# Reshaping an antibody Fv against a HicB family antitoxin

The target is a type II toxin-antitoxin system HicB family antitoxin from Chloroflexota, possibly a single domain of it: MMNSAVALDEAVIPVTVDYLEQDRVYKVSCPMLPGCHAWGRTLDAAIQAMPDNVRAMIAARLANGSPVPTSLAHLRADTRLVIRVVPA

The starting antibody Fv has these heavy and light variable domains: VH: EVQLVESGGGLIQPGGSLRLSCSASEFFSSFYQPTWVRQAPGKGLEWVSIILGEDFTLYADSVKGRFSISRDDSRNTLYLQMNSLRAEDTAVYYCARMPFLKFGIPPDSYRGIWGQGTMVTVSS VL: QSALTQPPSASGSPGQSVTISCTGTRSNDVNLDYVSWYQQHPGKAPKLIISEVNKRASGVPARFSGSKSGNRASLTVSGLQTEDEADYYCSSYGSSFIIRVFGTGTKVTVL

Here is the predicted structure of the unmutated complex.
Amino acid sequence: MMNSAVALDEAVIPVTVDYLEQDRVYKVSCPMLPGCHAWGRTLDAAIQAMPDNVRAMIAARLANGSPVPTSLAHLRADTRLVIRVVPA
Amino acid sequence: EVQLVESGGGLIQPGGSLRLSCSASEFFSSFYQPTWVRQAPGKGLEWVSIILGEDFTLYADSVKGRFSISRDDSRNTLYLQMNSLRAEDTAVYYCARMPFLKFGIPPDSYRGIWGQGTMVTVSS
Amino acid sequence: QSALTQPPSASGSPGQSVTISCTGTRSNDVNLDYVSWYQQHPGKAPKLIISEVNKRASGVPARFSGSKSGNRASLTVSGLQTEDEADYYCSSYGSSFIIRVFGTGTKVTVL
């Protein structure tokens, strides 16, 4: 019997990465949501913090009537956010 | 060390306009939230406005539609355009770099920094 | 109105401890895991002293400590000194997790 794969309900969130030398932290930024950032002492920590920050920014923009990309406007609470690093 | 300097306050009649400025040596190249906060004489602190990125601005209900926050990255300057001023807008206006929402380990430089404020008096 | 309520005043003699409460008016409007405390001396700008409940800002003496339980955060100033006489504000994120809400403020008097 072939293993059944459960189709994951996922949304891919592109981020760019900067290292802030003065503060010794990684900063990841979401170009789709200007102003949406996360920070960490390691890149992995910054990436792991990004899903919550993305959801908070989407909720704030929706409540304010500000633009949200269509692909993000209807995210379900159980959709997994997959962070993908892209070139700046 | 980073210092924030507000300017543009003064005495203005109701219905008038003022533009506040806040400049710093490093303001928009960091991971802080640029913010305006005000404090009426003898009263507590009231958040006024925040700008994130280029196009996400938020305002307190008491100023929405009358105030506009903006930034000039080339000058490291934050602005607050205040129109249709009312007596209740009388306050010291602070610009600040506030700690923001984060879920990772905070950096050692993570702290709120405030300017000394600029006084706006709205009176006939 | 503020979603964070503080007592208007508190007082203590030098060497004593003072605890200031910061209470959410509705439990799901404010996330106290991100509560910060600001100290403001007369005529001065506020200064951050505690972030994320209990993390002292750089240069803040160990006599300042913070905690939370349920919908209440607390700032404790132990070993009270005359320079601790100031206004104290709690602050945290509102329901959007972007906008910071300030408490109503507490005037601490050193007797």

The site spans a strand surface, including target L20, V25 and W39, and a helical face running from A45 to N64. Initially, heavy F31 and F100 lie against the strands, heavy F56 and F103 lie against the helical face, and heavy D55 forms a salt bridge with target R61.

Numbering is sequential along each chain, without an antibody numbering scheme. All structures and binding effects here come from prediction, not from laboratory tests. Each mutant is built from, and compared with, the best design so far.

## Heavy F28Y and G53S

With heavy F28Y and G53S, the modelled interaction gets stronger. In CDR-H1, F28 has no steady contact, whereas the tyrosine hydrogen-bonds to target Q22. In CDR-H2, glycine only grazes target P34 and G35, while serine rests on P34 and hydrogen-bonds to R61. Either new hydroxyl could explain the gain, and both replacements are kept.

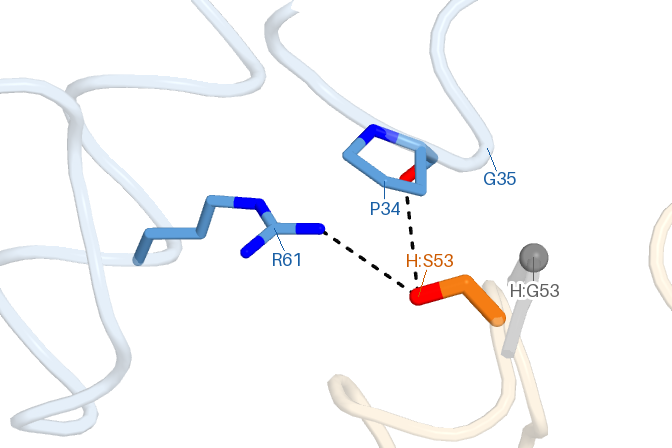
Heavy G53S beside target P34, G35 and R61, with the old side chain gray, the new one orange and target residues blue. Each close-up shows one of several predicted models, with close polar atoms joined by dashes; the text follows the consensus of the predictions, so the two can differ.

## Heavy L101K and light I98V

Heavy L101K with light I98V leaves predicted binding essentially unchanged. Heavy 101 loses its faint contact with target N53, and the shorter light V98 loosens contact with A60. The pose shifts and heavy K102 reaches target A56, perhaps compensating. Neither replacement is kept.

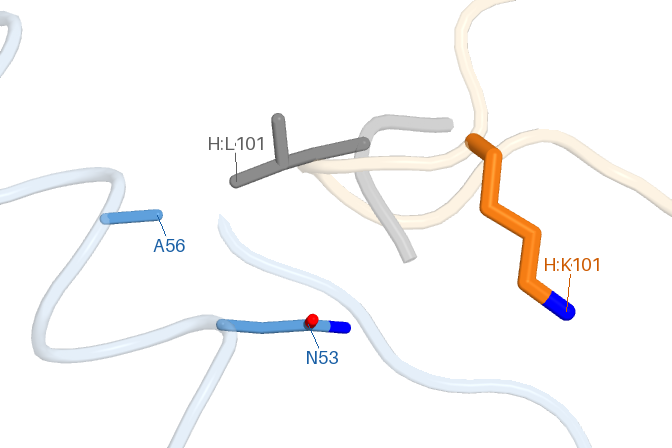
Heavy L101K with target N53 and A56.

## Heavy S29F, S30D, I105L and S109T

The mutant carrying heavy S29F, S30D, I105L and S109T is a better predicted binder. S30 only brushes target K27 and H37, while D30 makes a backbone hydrogen bond to K27. The other three positions touch little, before or after. Elsewhere, heavy Q33 bonds to the backbone of target G35 and heavy D108 forms a salt bridge with R41, suggesting that the loops sit better. All four carry forward.

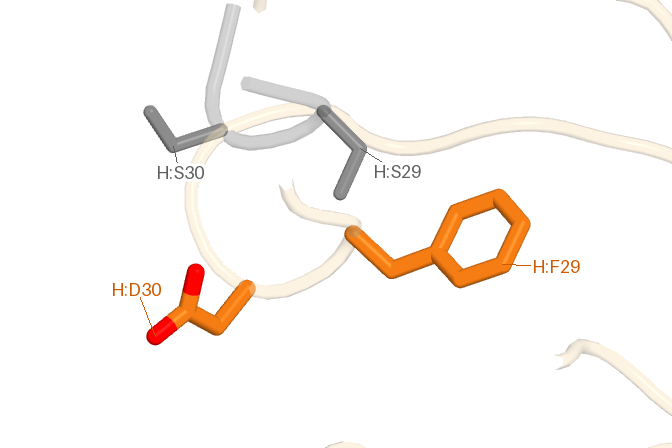
Heavy S30D and S29F, with the old binder laid onto the new pose and no target residue close enough to draw.

## Heavy L52T and S53R

Heavy L52T and S53R make predicted affinity much lower. L52 had lightly touched target G35 and M57, and S53 had engaged P34 and R61. The mutant cannot be placed reliably, so its contacts are unknown. Arginine may be too bulky here, and would bring a positive charge near target R61. The pair is discarded.

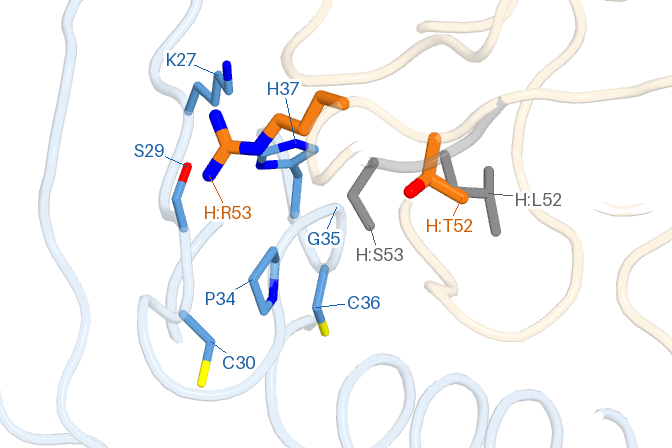
Heavy S53R and L52T laid onto the earlier design's pose, near target K27, P34, G35 and H37.

## Heavy F31G and D108S

After heavy F31G and D108S, predicted binding is about the same. The F31 ring had covered target L20, V25 and K27, whereas glycine merely skims K27 and W39. The salt bridge to target R41 disappears, as do the hydrogen bonds from heavy D30 and Q33. The contacts do not explain why these losses cost so little. The best design so far stands.

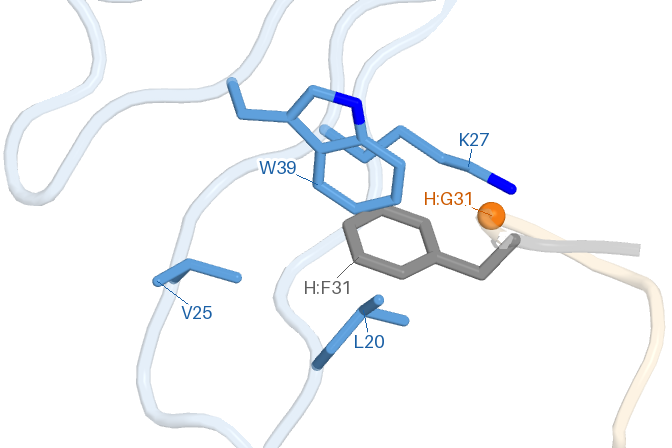
Heavy F31G with target L20, V25, K27 and W39.

## Heavy Y32D and F56Y

Combining heavy Y32D and F56Y gives a far poorer predicted binder, with no dependable placement. Y32 had hydrogen-bonded to target D23, which an aspartate might repel. F56 had nestled among target M57, A60, R61, N64 and S66, where an extra hydroxyl may not fit. Either could be responsible, and both are dropped.

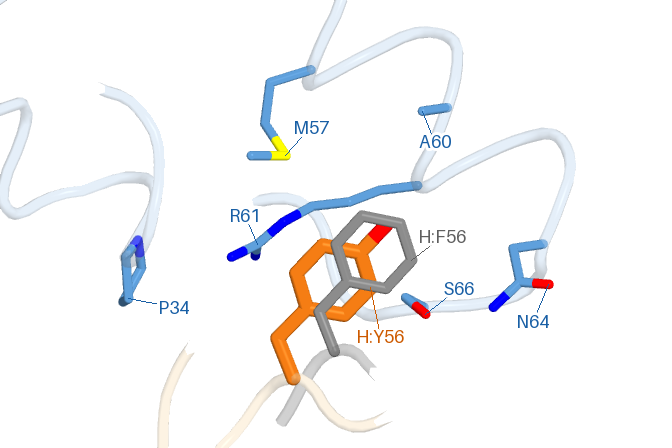
Heavy F56Y with target P34, M57, A60, R61, N64 and S66.

## Heavy E26D, D55T, F56K and G104A

With heavy E26D, D55T, F56K and G104A, the modelled interaction gets much weaker and the pose becomes uncertain. E26 and G104 had only grazed target Q22 and W39, respectively. The likelier causes lie in CDR-H2: threonine cannot make the D55 salt bridge to target R61, and lysine replaces a well-packed ring with a charge like that arginine's own. None is kept.

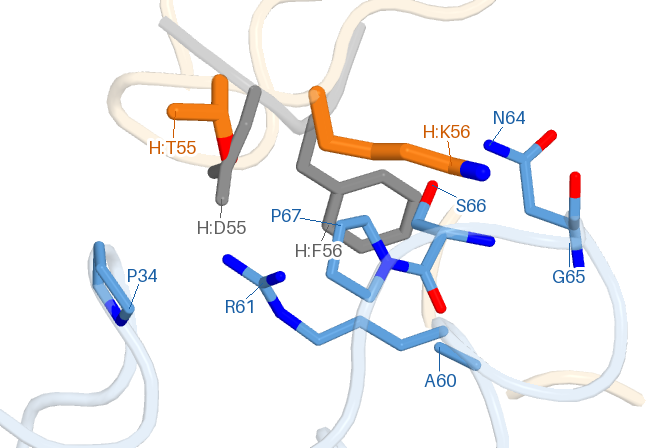
Heavy F56K and D55T laid onto the earlier design's pose, near target A60, R61, N64 and S66.

## Heavy F103S and light I98V

Predicted binding with heavy F103S and light I98V is improved. F103 had packed against target C36, N53, A56 and M57, while serine just brushes W39 and A49. Light 98 also loosens its contact with target A60.

The pose shifts, costing heavy S53 its bond to target R61. In exchange, heavy Y28 meets target L20, heavy Y32 lies on W39, and heavy F31 makes a backbone hydrogen bond to W39. Removing a bulky CDR-H3 ring may let CDR-H1 settle onto the strands. Both replacements carry forward.

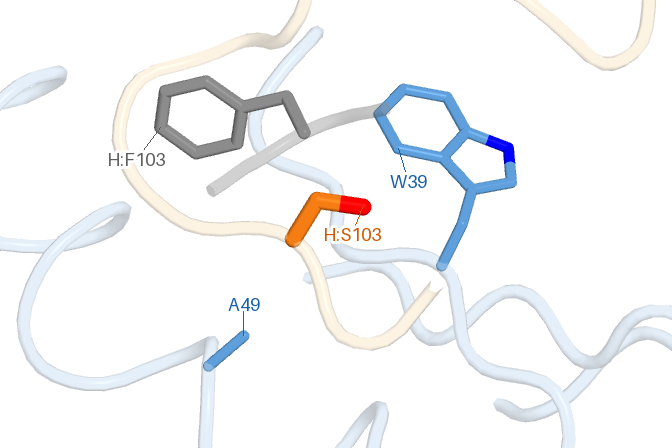
Heavy F103S with target W39 and A49, the old binder laid onto the new pose.

## Heavy L52I and light V30R

Heavy L52I and light V30R leave predicted affinity far lower. Isoleucine keeps leucine's contact with target M57 and adds G35, while light 30 has no steady contact either way. Heavy S53 regains target R61, but heavy Y28 loses Q22 and heavy Q33 loses W39. These changes hardly explain so large a drop. The mutant is set aside.

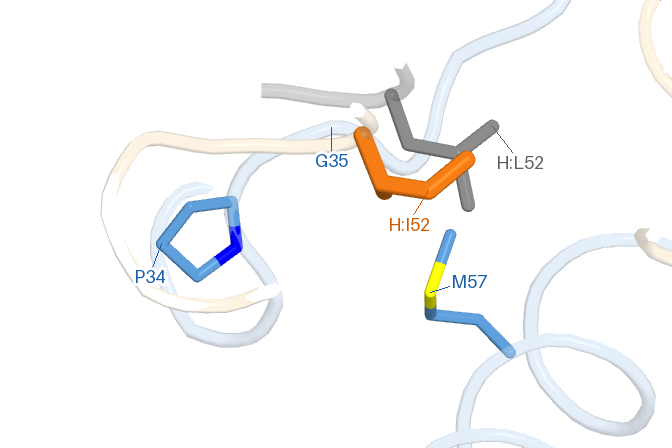
Heavy L52I with target P34, G35 and M57.

## Heavy L101K and light F97G

When heavy L101K is paired with light F97G, the modelled interaction gets stronger. L101 had rested on target D52 and A56; lysine instead lies against N53 and hydrogen-bonds to it. Light 97 gives up most of its contact with target A56. Heavy F100 gains target V25 and G40, and heavy K102 gains A45, although heavy L58, K102 and L105 each lose a contact.

L101K brought no gain earlier, so the pose or the space opened by glycine may matter. Both are retained.

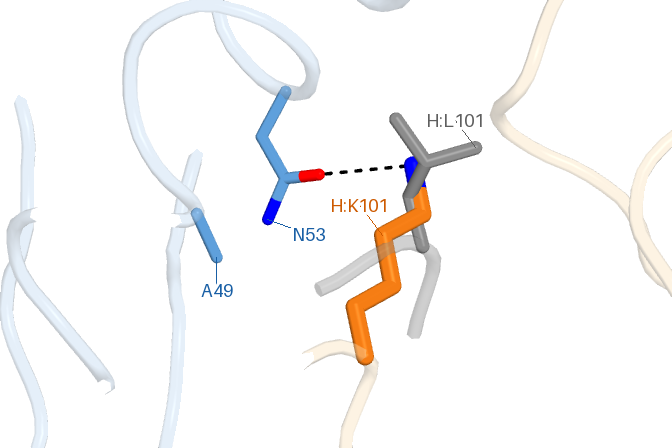
Heavy L101K with target A49 and N53, the old binder laid onto the new pose.

## Heavy Y28H and S53R

The heavy Y28H and S53R mutant is a much poorer predicted binder. Y28 had covered target L20 and S53 had touched P34, but no trustworthy pose now emerges. S53R has accompanied a steep loss twice, which casts suspicion on it without clearing histidine. Neither stays.

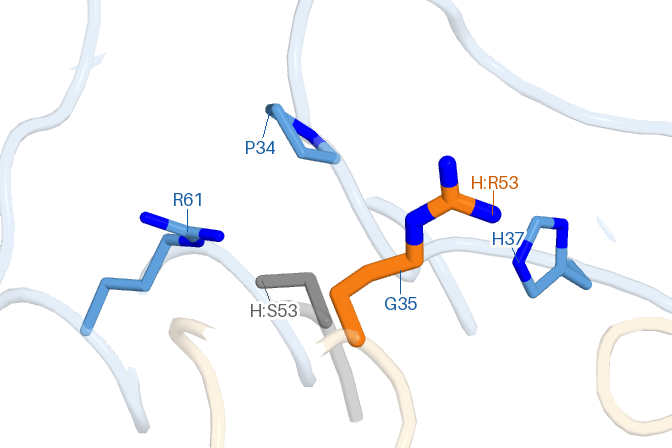
Heavy S53R laid onto the earlier design's pose, near target P34, G35, H37 and R61.

## Heavy Y28R and S53G, light Y34F and G97S

With heavy Y28R and S53G plus light Y34F and G97S, predicted binding is reduced. Heavy 28 trades packing on target L20 for a salt bridge with D18, and G53 only grazes P34 and G35. Light F34 lacks tyrosine's hydroxyl and loses both the hydrogen bond and the packing with target D52. Light 97 still just skims A56.

Heavy Y32, F100 and K101 also lose contacts, while heavy L58 regains target N64. The new salt bridge apparently cannot offset the losses, and the set is dropped.

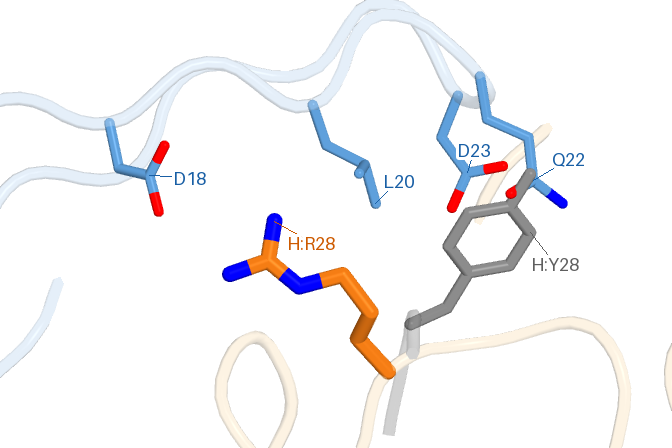
Heavy Y28R with target D18, L20, Q22 and D23.

## Heavy F56L and F100Y

For heavy F56L with F100Y, predicted affinity is lower. Leucine keeps target M57, R61 and N64 but misses A60 and S66, suggesting it fills the site less fully. Y100 keeps target V25 and W39, loses G40 and hydrogen-bonds to D23. The pose shifts, adding CDR-H2 contacts while heavy Y28 and F31 lose some on the strands. Both phenylalanines stay.

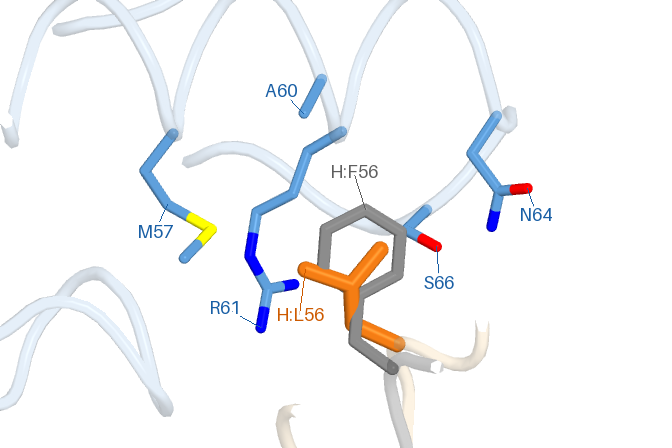
Heavy F56L with target M57, A60, R61, N64 and S66.

## Heavy F31W and S103Y

Heavy F31W and S103Y greatly reduce predicted binding. Tryptophan spreads further than phenylalanine, adding target Y19 and Y26, but the backbone hydrogen bonds to K27 and W39 vanish. Y103 lies on target D52 and N53, giving up serine's backbone-to-backbone bond with R41. The pose shifts, and heavy Y32 and Q33 leave target W39. Extra bulk seems to displace a close fit, and the mutant is rejected.

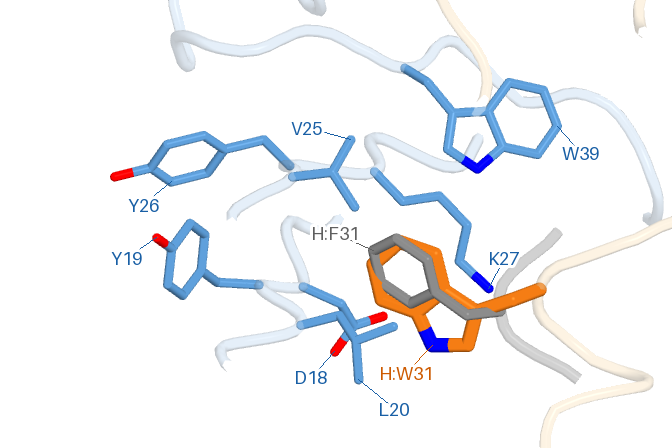
Heavy F31W with target D18, Y19, L20, V25, Y26, K27 and W39.

## Heavy Y28P, L58K, K101E and L105K

Heavy Y28P, L58K, K101E and L105K yield a far poorer predicted binder. Proline still touches target L20, and positions 58 and 105 remain marginal. E101 loses lysine's hold on target N53, and its negative charge may be unwelcome near D52. Heavy L52, F100 and K102 also lose packing, although heavy S103 gains contacts. No single cause is isolated, and none is kept.

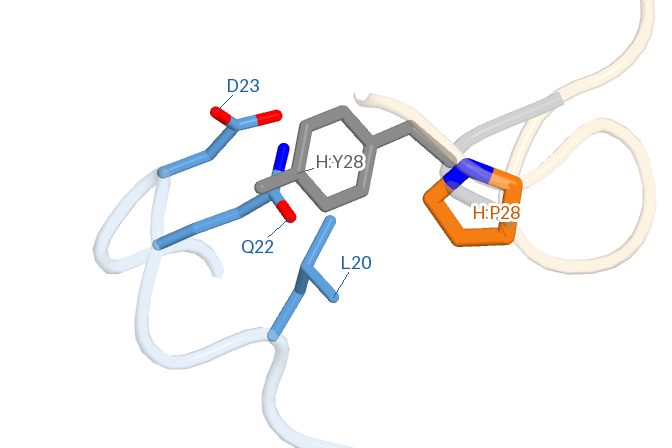
Heavy Y28P with target L20, Q22 and D23.

## Heavy S53Q and G104P

With heavy S53Q and G104P, the modelled interaction gets far weaker, and no reliable pose is found. Glutamine may crowd target P34, where serine fitted. G104 had only brushed target T42 and A45, but proline could restrict the CDR-H3 backbone beside S103. Both are discarded.

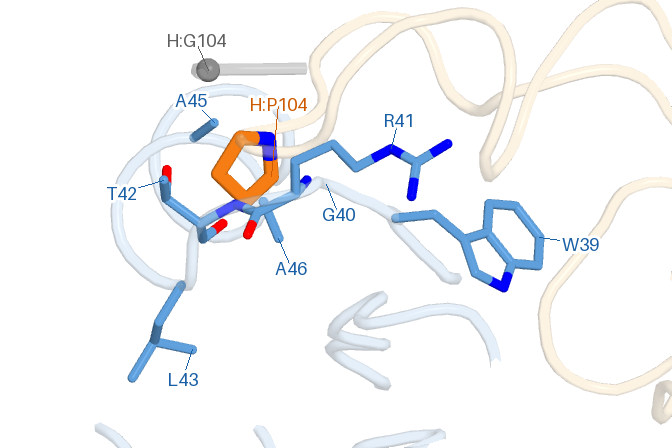
Heavy G104P laid onto the earlier design's pose, near target W39, G40, R41, T42 and A45.

## The resulting design

The best design overall carries heavy F28Y, S29F, S30D, G53S, L101K, F103S, I105L and S109T, with light F97G and I98V. It is a far better predicted binder than the start, and its interface is modelled with confidence.

Its sequence is: VH: EVQLVESGGGLIQPGGSLRLSCSASEFYFDFYQPTWVRQAPGKGLEWVSIILSEDFTLYADSVKGRFSISRDDSRNTLYLQMNSLRAEDTAVYYCARMPFKKSGLPPDTYRGIWGQGTMVTVSS VL: QSALTQPPSASGSPGQSVTISCTGTRSNDVNLDYVSWYQQHPGKAPKLIISEVNKRASGVPARFSGSKSGNRASLTVSGLQTEDEADYYCSSYGSSGVIRVFGTGTKVTVL

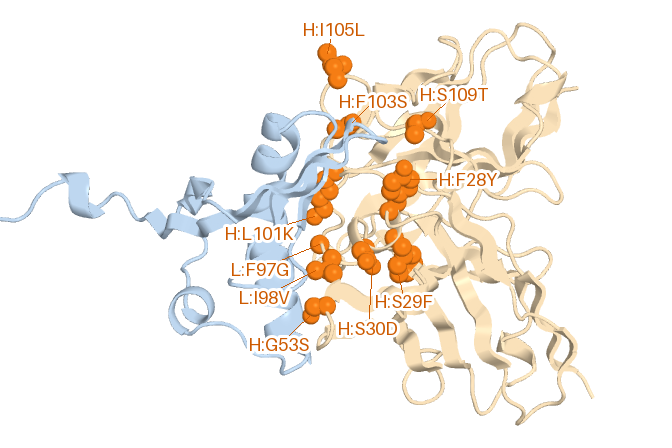
The final complex, with the target pale blue, the binder pale orange and side chains that differ from the start as orange spheres.

## What this target wants

Every mutant combines replacements, so preferences at single positions are inferences.

On the strands, the predictions favor aromatic side chains at heavy 28, 31, 32 and 100, covering target L20, V25 and W39. Backbone hydrogen bonds from heavy D30, F31 and S103 to target K27, W39 and R41 accompany this packing. F31 is central in the final pose, although an earlier design tolerated glycine there.

On the helical face, they favor phenylalanine at heavy 56 and leucine at heavy 52 against target M57, with light V98 nearby. The polar target residues D52 and N53 suit the hydroxyl of light Y34 and a lysine at heavy 101, respectively.

The predictions also favor small side chains: serine at heavy 53 and 103, and glycine at light 97. They argue against long side chains at heavy 53, replacing heavy F56, an acid at heavy 32 or 101, and extra bulk at heavy 31 and 103. Here, an added contact seems worthwhile only if the neighboring loops keep their fit.